Researcher: The target is an AMP-binding enzyme from Paenibacillus, possibly just one domain of it.

Target sequence: YRIETGEVESQLLQADGVREAVVIVREDGGGQKALCAYYTAEGELAASSLRSALAQELPGYMIPSYFIRLERIPLTPNGKVDRKALPAPEAG

Starting nanobody: QVQLQESGGGLVQAGGSLRLSCAASGGTFSNGVMGWFRQAPGKEREFVAASRLSDGGTYYADSVRGRFTISRDNAKNTVYLEMNSLKPEDTAVYYCAAVEKIRTDLTDPSRYDFWGQGTQVTVSS

Backbone model:
Amino acid sequence: YRIETGEVESQLLQADGVREAVVIVREDGGGQKALCAYYTAEGELAASSLRSALAQELPGYMIPSYFIRLERIPLTPNGKVDRKALPAPEAG
Amino acid sequence: QVQLQESGGGLVQAGGSLRLSCAASGGTFSNGVMGWFRQAPGKEREFVAASRLSDGGTYYADSVRGRFTISRDNAKNTVYLEMNSLKPEDTAVYYCAAVEKIRTDLTDPSRYDFWGQGTQVTVSS
């Protein structure tokens, strides 16, 4: 299946408290390709709550394996997501 | 409803300067993005500059970096684009754009929910 990461991002942004979201495919610590969600949010927001919310709207293959909360999404000087500044996905 | 109103466009000779303004009404963008896109005849709308309002970060297309400066006045809900060392290639309709929640790249016009009507900038050689 082809994954439209923008659709996953759009669903994340509909969750209460989420302010920014970016979803990309990256290698995890095991060298496997995984769907990673990076987000910023207000207040407490458990990753399990986001996963459950996405599961209500999206098929299983579109559910990110990793949910990584950041203080802000890093951007390059050109306004594009700075993938090199994003933390690598970690278990748990 | 958020409304964006551009001003400051006009005719200028190459090497000259202009200052564009974009005033927002009907909303608050304390955590969003306001920025500028431009469209020359026969070309697609392209990113110029943006300000991430939560941290004051500024972002520029490579073609304008060092020549254009984006700034804002939070009290007036207004962003500015100071354009220096203008070139004929800068001739375009300049559009102000805004969004409350950031979805990936600031350079993608589809990520912006609100748009102004545009202001013409013409740079003669």

Where does the nanobody sit?

Modeller: Its site spans a target helix bearing Glu9 and Leu13, a strand from Arg19 to Val22, and a loop from Arg72 to Val81. The binder's CDR3 reaches all three, while CDR2 and nearby framework mainly meet the loop. Numbering runs sequentially along each chain, with no antibody scheme. All structures and binding effects here are computed, not measured.

Researcher: The first design combines Y59Q in CDR2 with L106N in CDR3. Both original residues touch target Leu75 and Gly79, and Tyr59 also meets Thr76 and Pro77. What happens?

Modeller: It comes out far behind the starting nanobody in the prediction, with no reliable placement on the target. Smaller polar amides probably cover this loop poorly, though neither mutation can be blamed alone.

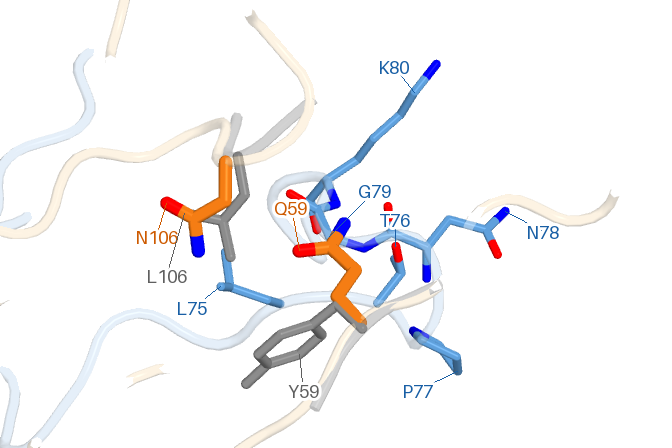
Y59Q and L106N, overlaid on the earlier pose by target Leu75, Pro77 and Gly79, with old side chains gray, new ones orange and target residues blue. Dashes in these pictures mark polar contacts in a single prediction; the description keeps to bonds found in a majority of the models.

Researcher: What about S30R with I102M? Ser30 in CDR1 has no stable partner, while Ile102 in CDR3 touches target Glu20 and pairs its backbone with Arg19 and Ala21.

Modeller: This comes out ahead and becomes the current lead. Met102 drops the Arg19 bond but reaches target Ile73 and Leu75, while Arg30 only grazes Glu42. Covering that hydrophobic patch may explain the gain.

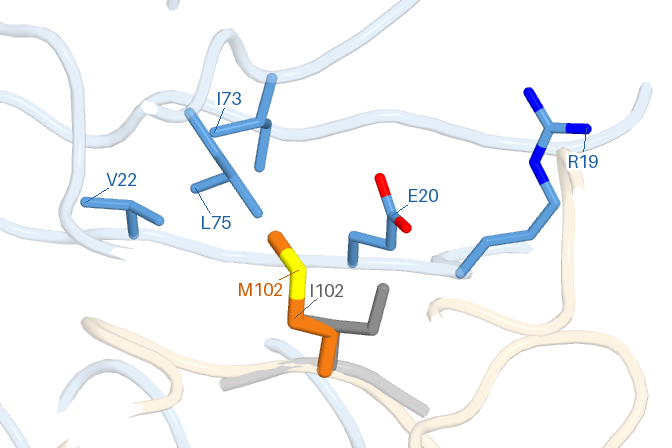
I102M beside target Glu20, Ile73 and Leu75.

Researcher: Next come T28S and M102I. Thr28 in CDR1 makes no lasting contact, and Met102 lies against target Glu20, Ile73 and Leu75.

Modeller: The prediction puts this behind the current lead. Ser28 is equally unengaged, and Ile102 no longer reaches Ile73 or Leu75, which suggests that leaving the patch uncovered has a cost.

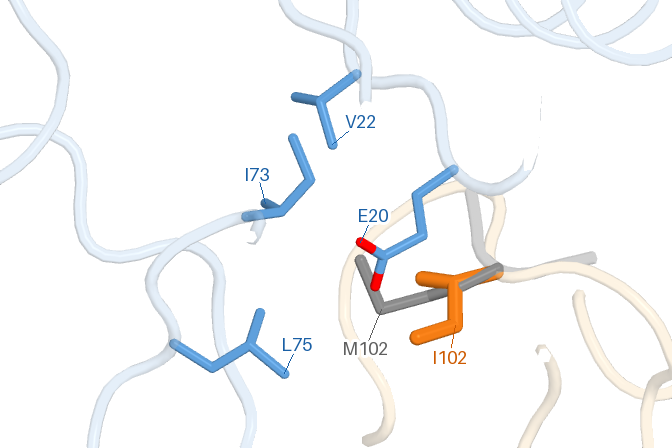
M102I near target Glu20, Ile73 and Leu75.

Researcher: And T104F with D113S, both in CDR3? Thr104 only brushes target Glu9, Ala21, Val22 and Val81, and Asp113 has no regular partner.

Modeller: The design comes out ahead, so both mutations carry forward. Phe104 settles against target Glu20, Ile73, Leu75 and Val81, taking over Ile73 and Leu75 from binder Met102. Ser113 stays uninvolved. The large ring plausibly fills the hydrophobic patch better, although its effect is not isolated.

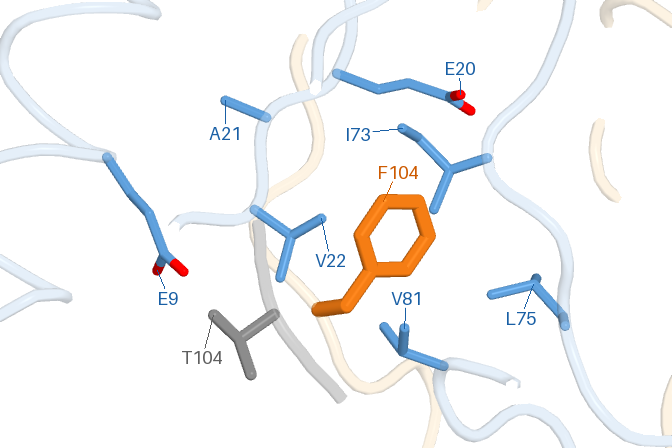
T104F among target Glu20, Ile73, Leu75 and Val81.

Researcher: How do K101E and M102N fare? Lys101 in CDR3 hydrogen-bonds to the target backbone at Leu13, Ala15 and Val18. Met102 now pairs its backbone with Arg19 and Ala21.

Modeller: They fall far behind. Glu101 loses its hold on the target, and Asn102 trades backbone pairing for a hydrogen bond to Glu20. Backbone carbonyls suit lysine's positive amine, so a carboxylate is probably unwelcome there.

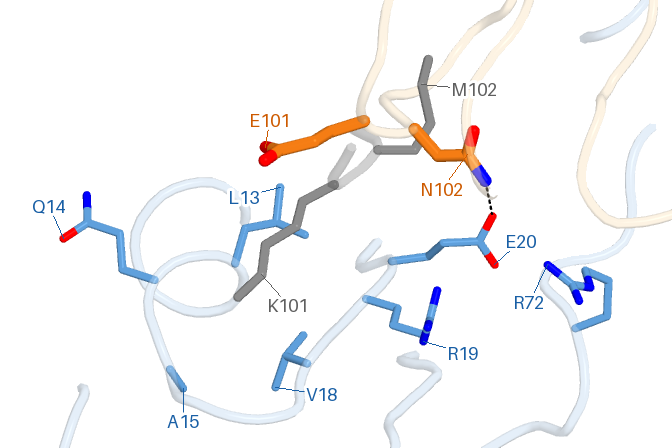
K101E and M102N near target Leu13, Ala15, Val18 and Glu20.

Researcher: What does D105S do alone? Asp105 in CDR3 rests against target Lys80 and hydrogen-bonds to the Val81 backbone.

Modeller: It comes out behind in the prediction. Serine keeps the Lys80 contact but loses the Val81 bond. Aspartate's reach, and perhaps its charge near lysine, seems to suit this spot.

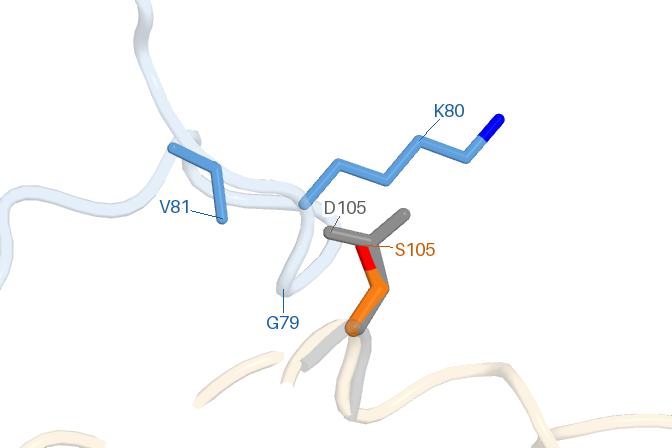
D105S beside target Lys80 and Val81.

Researcher: And L106W? Leu106 sits against target Leu75 and Gly79, sharing a backbone hydrogen bond with the glycine.

Modeller: That design lands far behind, and its position on the target is uncertain. Tryptophan may be too bulky where the two backbones approach, but there are no dependable contacts to confirm it.

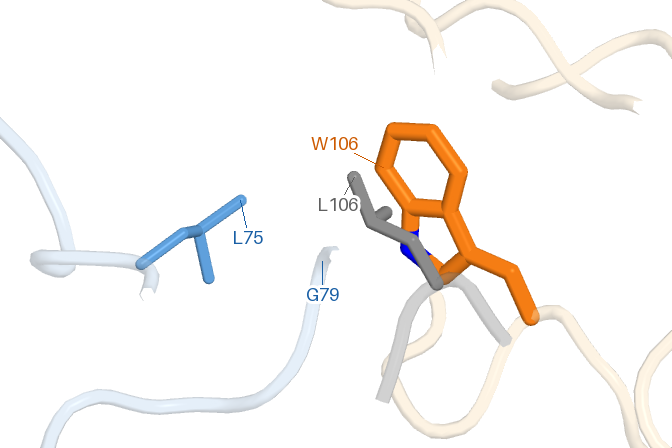
L106W with target Leu75 and Gly79.

Researcher: Suppose that leucine changes through L106F, together with R103P. Arg103 in CDR3 lies along target Gly6, Glu9 and Leu13, forming a salt bridge with Glu9.

Modeller: The pair trails the current lead by a wide margin. Phe106 keeps leucine's contacts, but Pro103 loses Gly6 and the salt bridge, and neighbouring binder Met102 loses its backbone pairing. Proline's constrained backbone may distort CDR3.

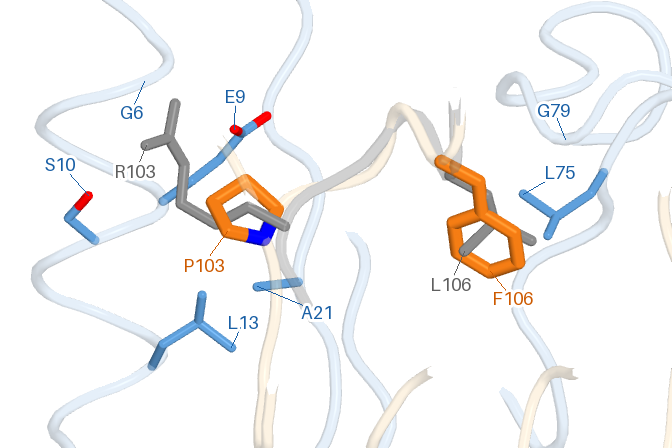
R103P and L106F with target Glu9, Leu13, Leu75 and Gly79.

Researcher: What about M102I by itself? In the current lead, Met102 just pairs its backbone with target Arg19 and Ala21.

Modeller: It comes out ahead and is kept. Ile102 preserves that pairing and adds contact with target Glu20. The earlier design containing M102I fell behind, but binder Phe104 now covers Ile73 and Leu75. Methionine's reach is probably redundant, letting isoleucine's preference for extended backbones count.

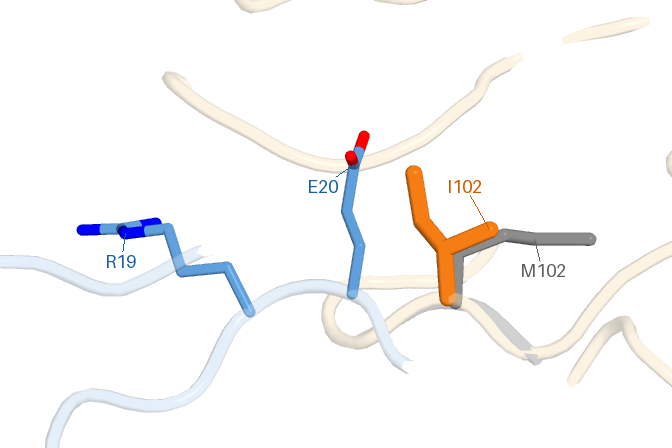
M102I beside target Arg19 and Glu20.

Researcher: Next are R30S and R103Q. Arg30 has no persistent contact, and Arg103 has its salt bridge to Glu9 on the target helix.

Modeller: The prediction is about level, so the current lead stays. Gln103 hydrogen-bonds to target Glu9, Ser10 and the Gly6 backbone while still touching Leu13, which may offset the lost salt bridge. Ser30 remains unengaged.

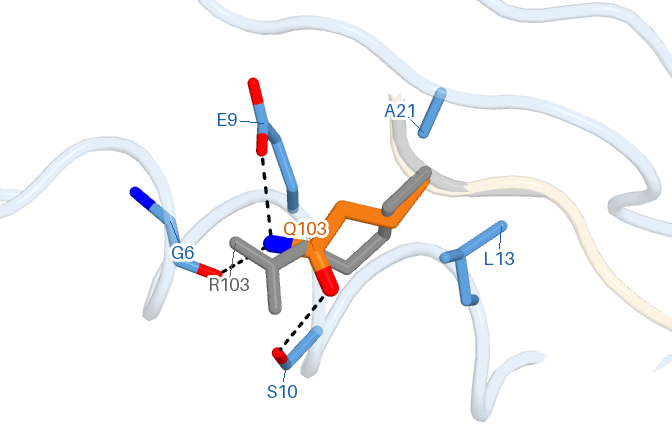
R103Q along target Gly6, Glu9, Ser10 and Leu13.

Researcher: What of D105L with L106F? The original residues hydrogen-bond to the target backbone at Val81 and Gly79, respectively.

Modeller: This comes out far behind. Both replacements still touch the loop, but both hydrogen bonds disappear, and binder Thr107 loses target Lys80. Extra hydrophobic bulk apparently cannot replace a close polar fit.

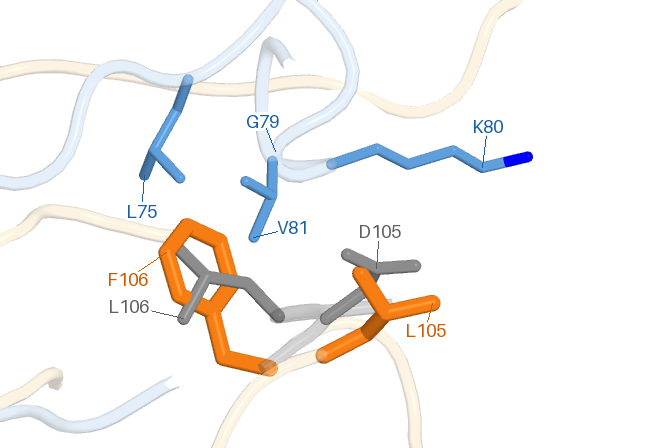
D105L and L106F by target Leu75, Gly79, Lys80 and Val81.

Researcher: And N31L with Y59H? Asn31 in CDR1 touches target Arg19, and Tyr59 covers Leu75, Pro77 and Gly79.

Modeller: It roughly ties, and neither mutation is kept. Leu31 loses Arg19, which binder Arg30 picks up. His59 retains Leu75 and Gly79 and exchanges the Pro77 contact for a hydrogen bond to the Thr76 backbone. Another ring seems tolerable here.

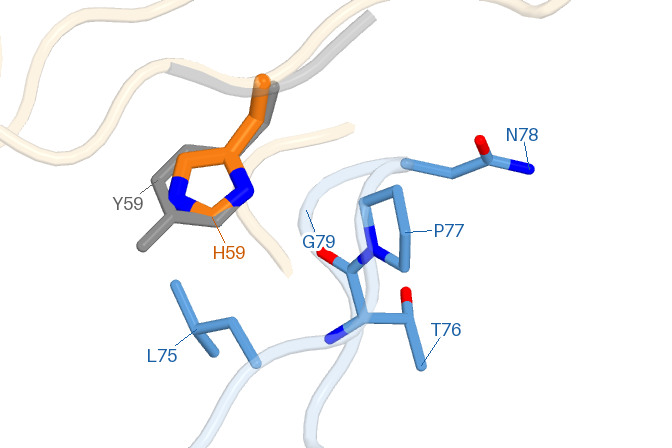
Y59H beside target Leu75, Thr76, Pro77 and Gly79.

Researcher: Consider R103K with F104Q. Arg103 pairs with target Glu9, while Phe104 nestles among Glu20, Ala21, Ile73, Leu75 and Val81.

Modeller: The prediction places it far behind. Gln104 turns to target Glu9, abandoning the hydrophobic patch, and Lys103 meets Ser10 and Leu13 without a salt bridge. Since the R103Q design holds level without that bridge, losing the ring is the likelier cause.

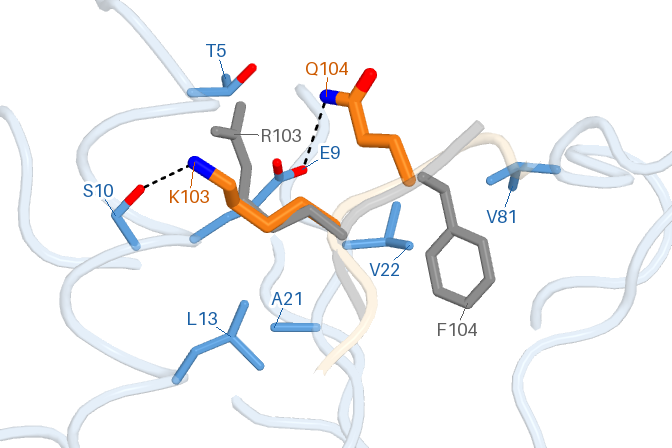
R103K and F104Q near target Glu9, Ser10, Leu13 and Val81.

Researcher: How about R52Q and T107S? Arg52 in CDR2 forms a salt bridge with target Glu20, bonds to the Ile73 backbone and touches Leu75, though it sits near positive Arg72. Thr107 in CDR3 leans on target Lys80.

Modeller: They come out behind. Gln52 keeps only a hydrogen bond to Glu20, and Ser107 merely skims the loop. Arginine's contacts seem worth the nearby like charge, although either mutation could contribute.

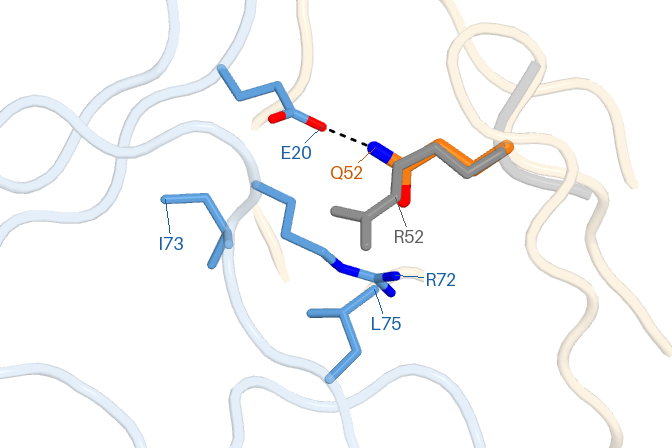
R52Q with target Glu20, Arg72, Ile73 and Leu75.

Researcher: Then K101Q with R103N? Lys101 bonds to the backbone of target Leu13, Ala15 and Val18, and Arg103 spans Gly6, Glu9 and Leu13.

Modeller: That design drops far behind. Gln101 keeps the Leu13 and Val18 bonds but misses Ala15. Asn103 meets Ser10 and Leu13, giving up Gly6 and Glu9. Shorter reach and the loss of both positive charges probably contribute.

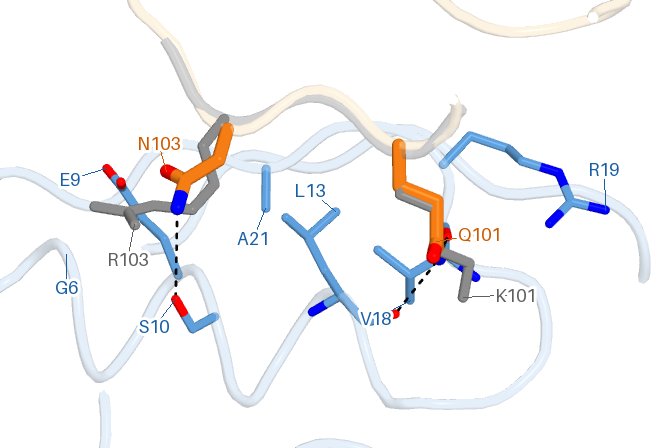
K101Q and R103N near target Glu9, Ser10, Leu13 and Val18.

Researcher: What does N31Q do, given that Asn31 touches target Arg19?

Modeller: It makes little difference in the prediction and is not adopted. Gln31 keeps Arg19 and adds a hydrogen bond to target Glu42, while binder Asp62 and Arg65 lose theirs to target Asn78. The changes may cancel.

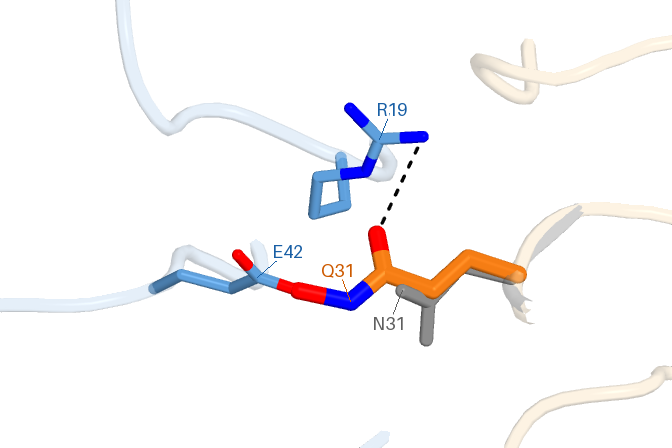
N31Q beside target Arg19 and Glu42.

Researcher: And Y59W with F104P? Tyr59 lies over target Leu75, Pro77 and Gly79, and Phe104 fills the patch around Ile73, Leu75 and Val81.

Modeller: This comes out behind. Trp59 keeps tyrosine's contacts and bonds to the target Thr76 backbone, but Pro104 misses Leu75 and Val81. Binder Tyr60 and Asp62 also lose their hydrogen bonds to the loop. Poorer coverage of the patch or a shifted framework could be responsible.

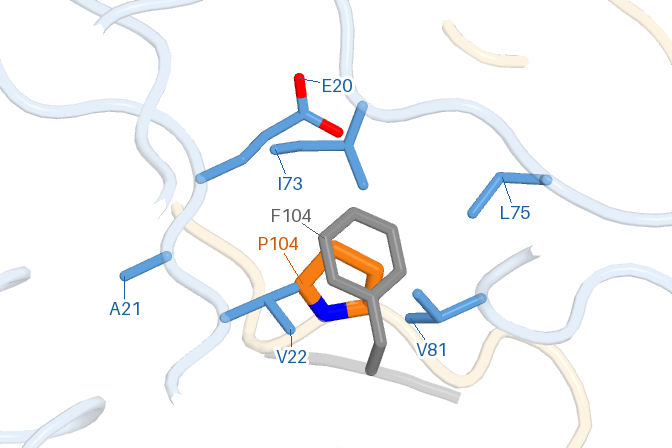
F104P among target Glu20, Val22, Ile73, Leu75 and Val81.

Researcher: What about R52S with I102W? Both original residues contact target Glu20, Arg52 through its salt bridge, and Ile102 also pairs with the Arg19 and Ala21 backbone.

Modeller: The design sits far behind the current lead. Ser52 has no lasting partner, and Trp102 touches Glu20 and Leu75 but loses the backbone pairing. Binder Asp55 also loses its salt bridge to target Arg72. New contacts elsewhere, including binder Arg111 with target Glu9, apparently do not compensate.

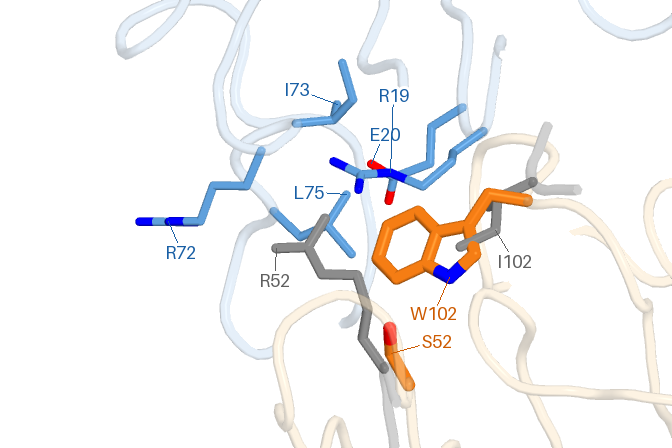
R52S and I102W near target Arg19, Glu20, Arg72 and Leu75.

Researcher: Which design is best overall?

Modeller: The one carrying S30R, T104F and D113S, with Ile102 restored. It comes out far ahead of the start in the prediction, with a confidently modelled interface. Of those mutations, only T104F gives consistent target contact.

Final sequence: QVQLQESGGGLVQAGGSLRLSCAASGGTFRNGVMGWFRQAPGKEREFVAASRLSDGGTYYADSVRGRFTISRDNAKNTVYLEMNSLKPEDTAVYYCAAVEKIRFDLTDPSRYSFWGQGTQVTVSS

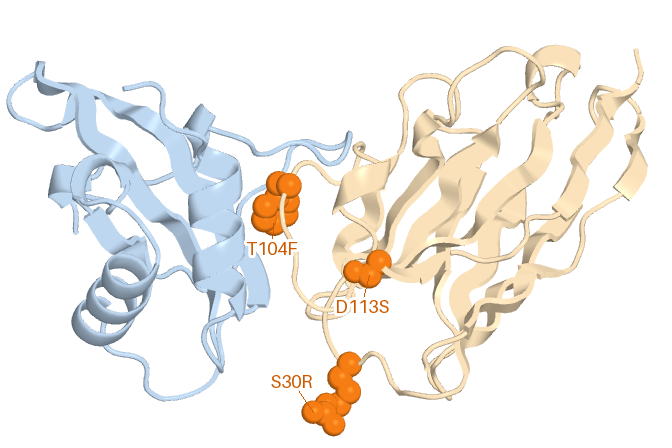
The final complex, with the target pale blue, the binder pale orange and side chains that differ from the start as orange spheres.

Researcher: So what does this target want from a binder?

Modeller: The predictions favor a CDR3 that combines backbone hydrogen bonds with a large hydrophobic side chain, Phe104, over target Ile73, Leu75 and Val81. Around it, they favor binder Lys101 donating to backbone carbonyls, Ile102 pairing with the strand, and a long polar residue at 103, arginine or possibly glutamine, along the helix. Binder Asp105 and Leu106 fit the target loop, supported by a ring at 59 and framework Tyr60, Asp62 and Arg65. Binder Arg52 and Asp55 complement the charges of target Glu20 and Arg72.

The predictions disfavor tryptophan at binder position 106 and serine at 105. Less certainly, since these mutations come in pairs, they argue against removing the positive charge at 52 or 101, placing proline at 103 or 104, making 104 or 106 polar, or disrupting the backbone pairing at 102.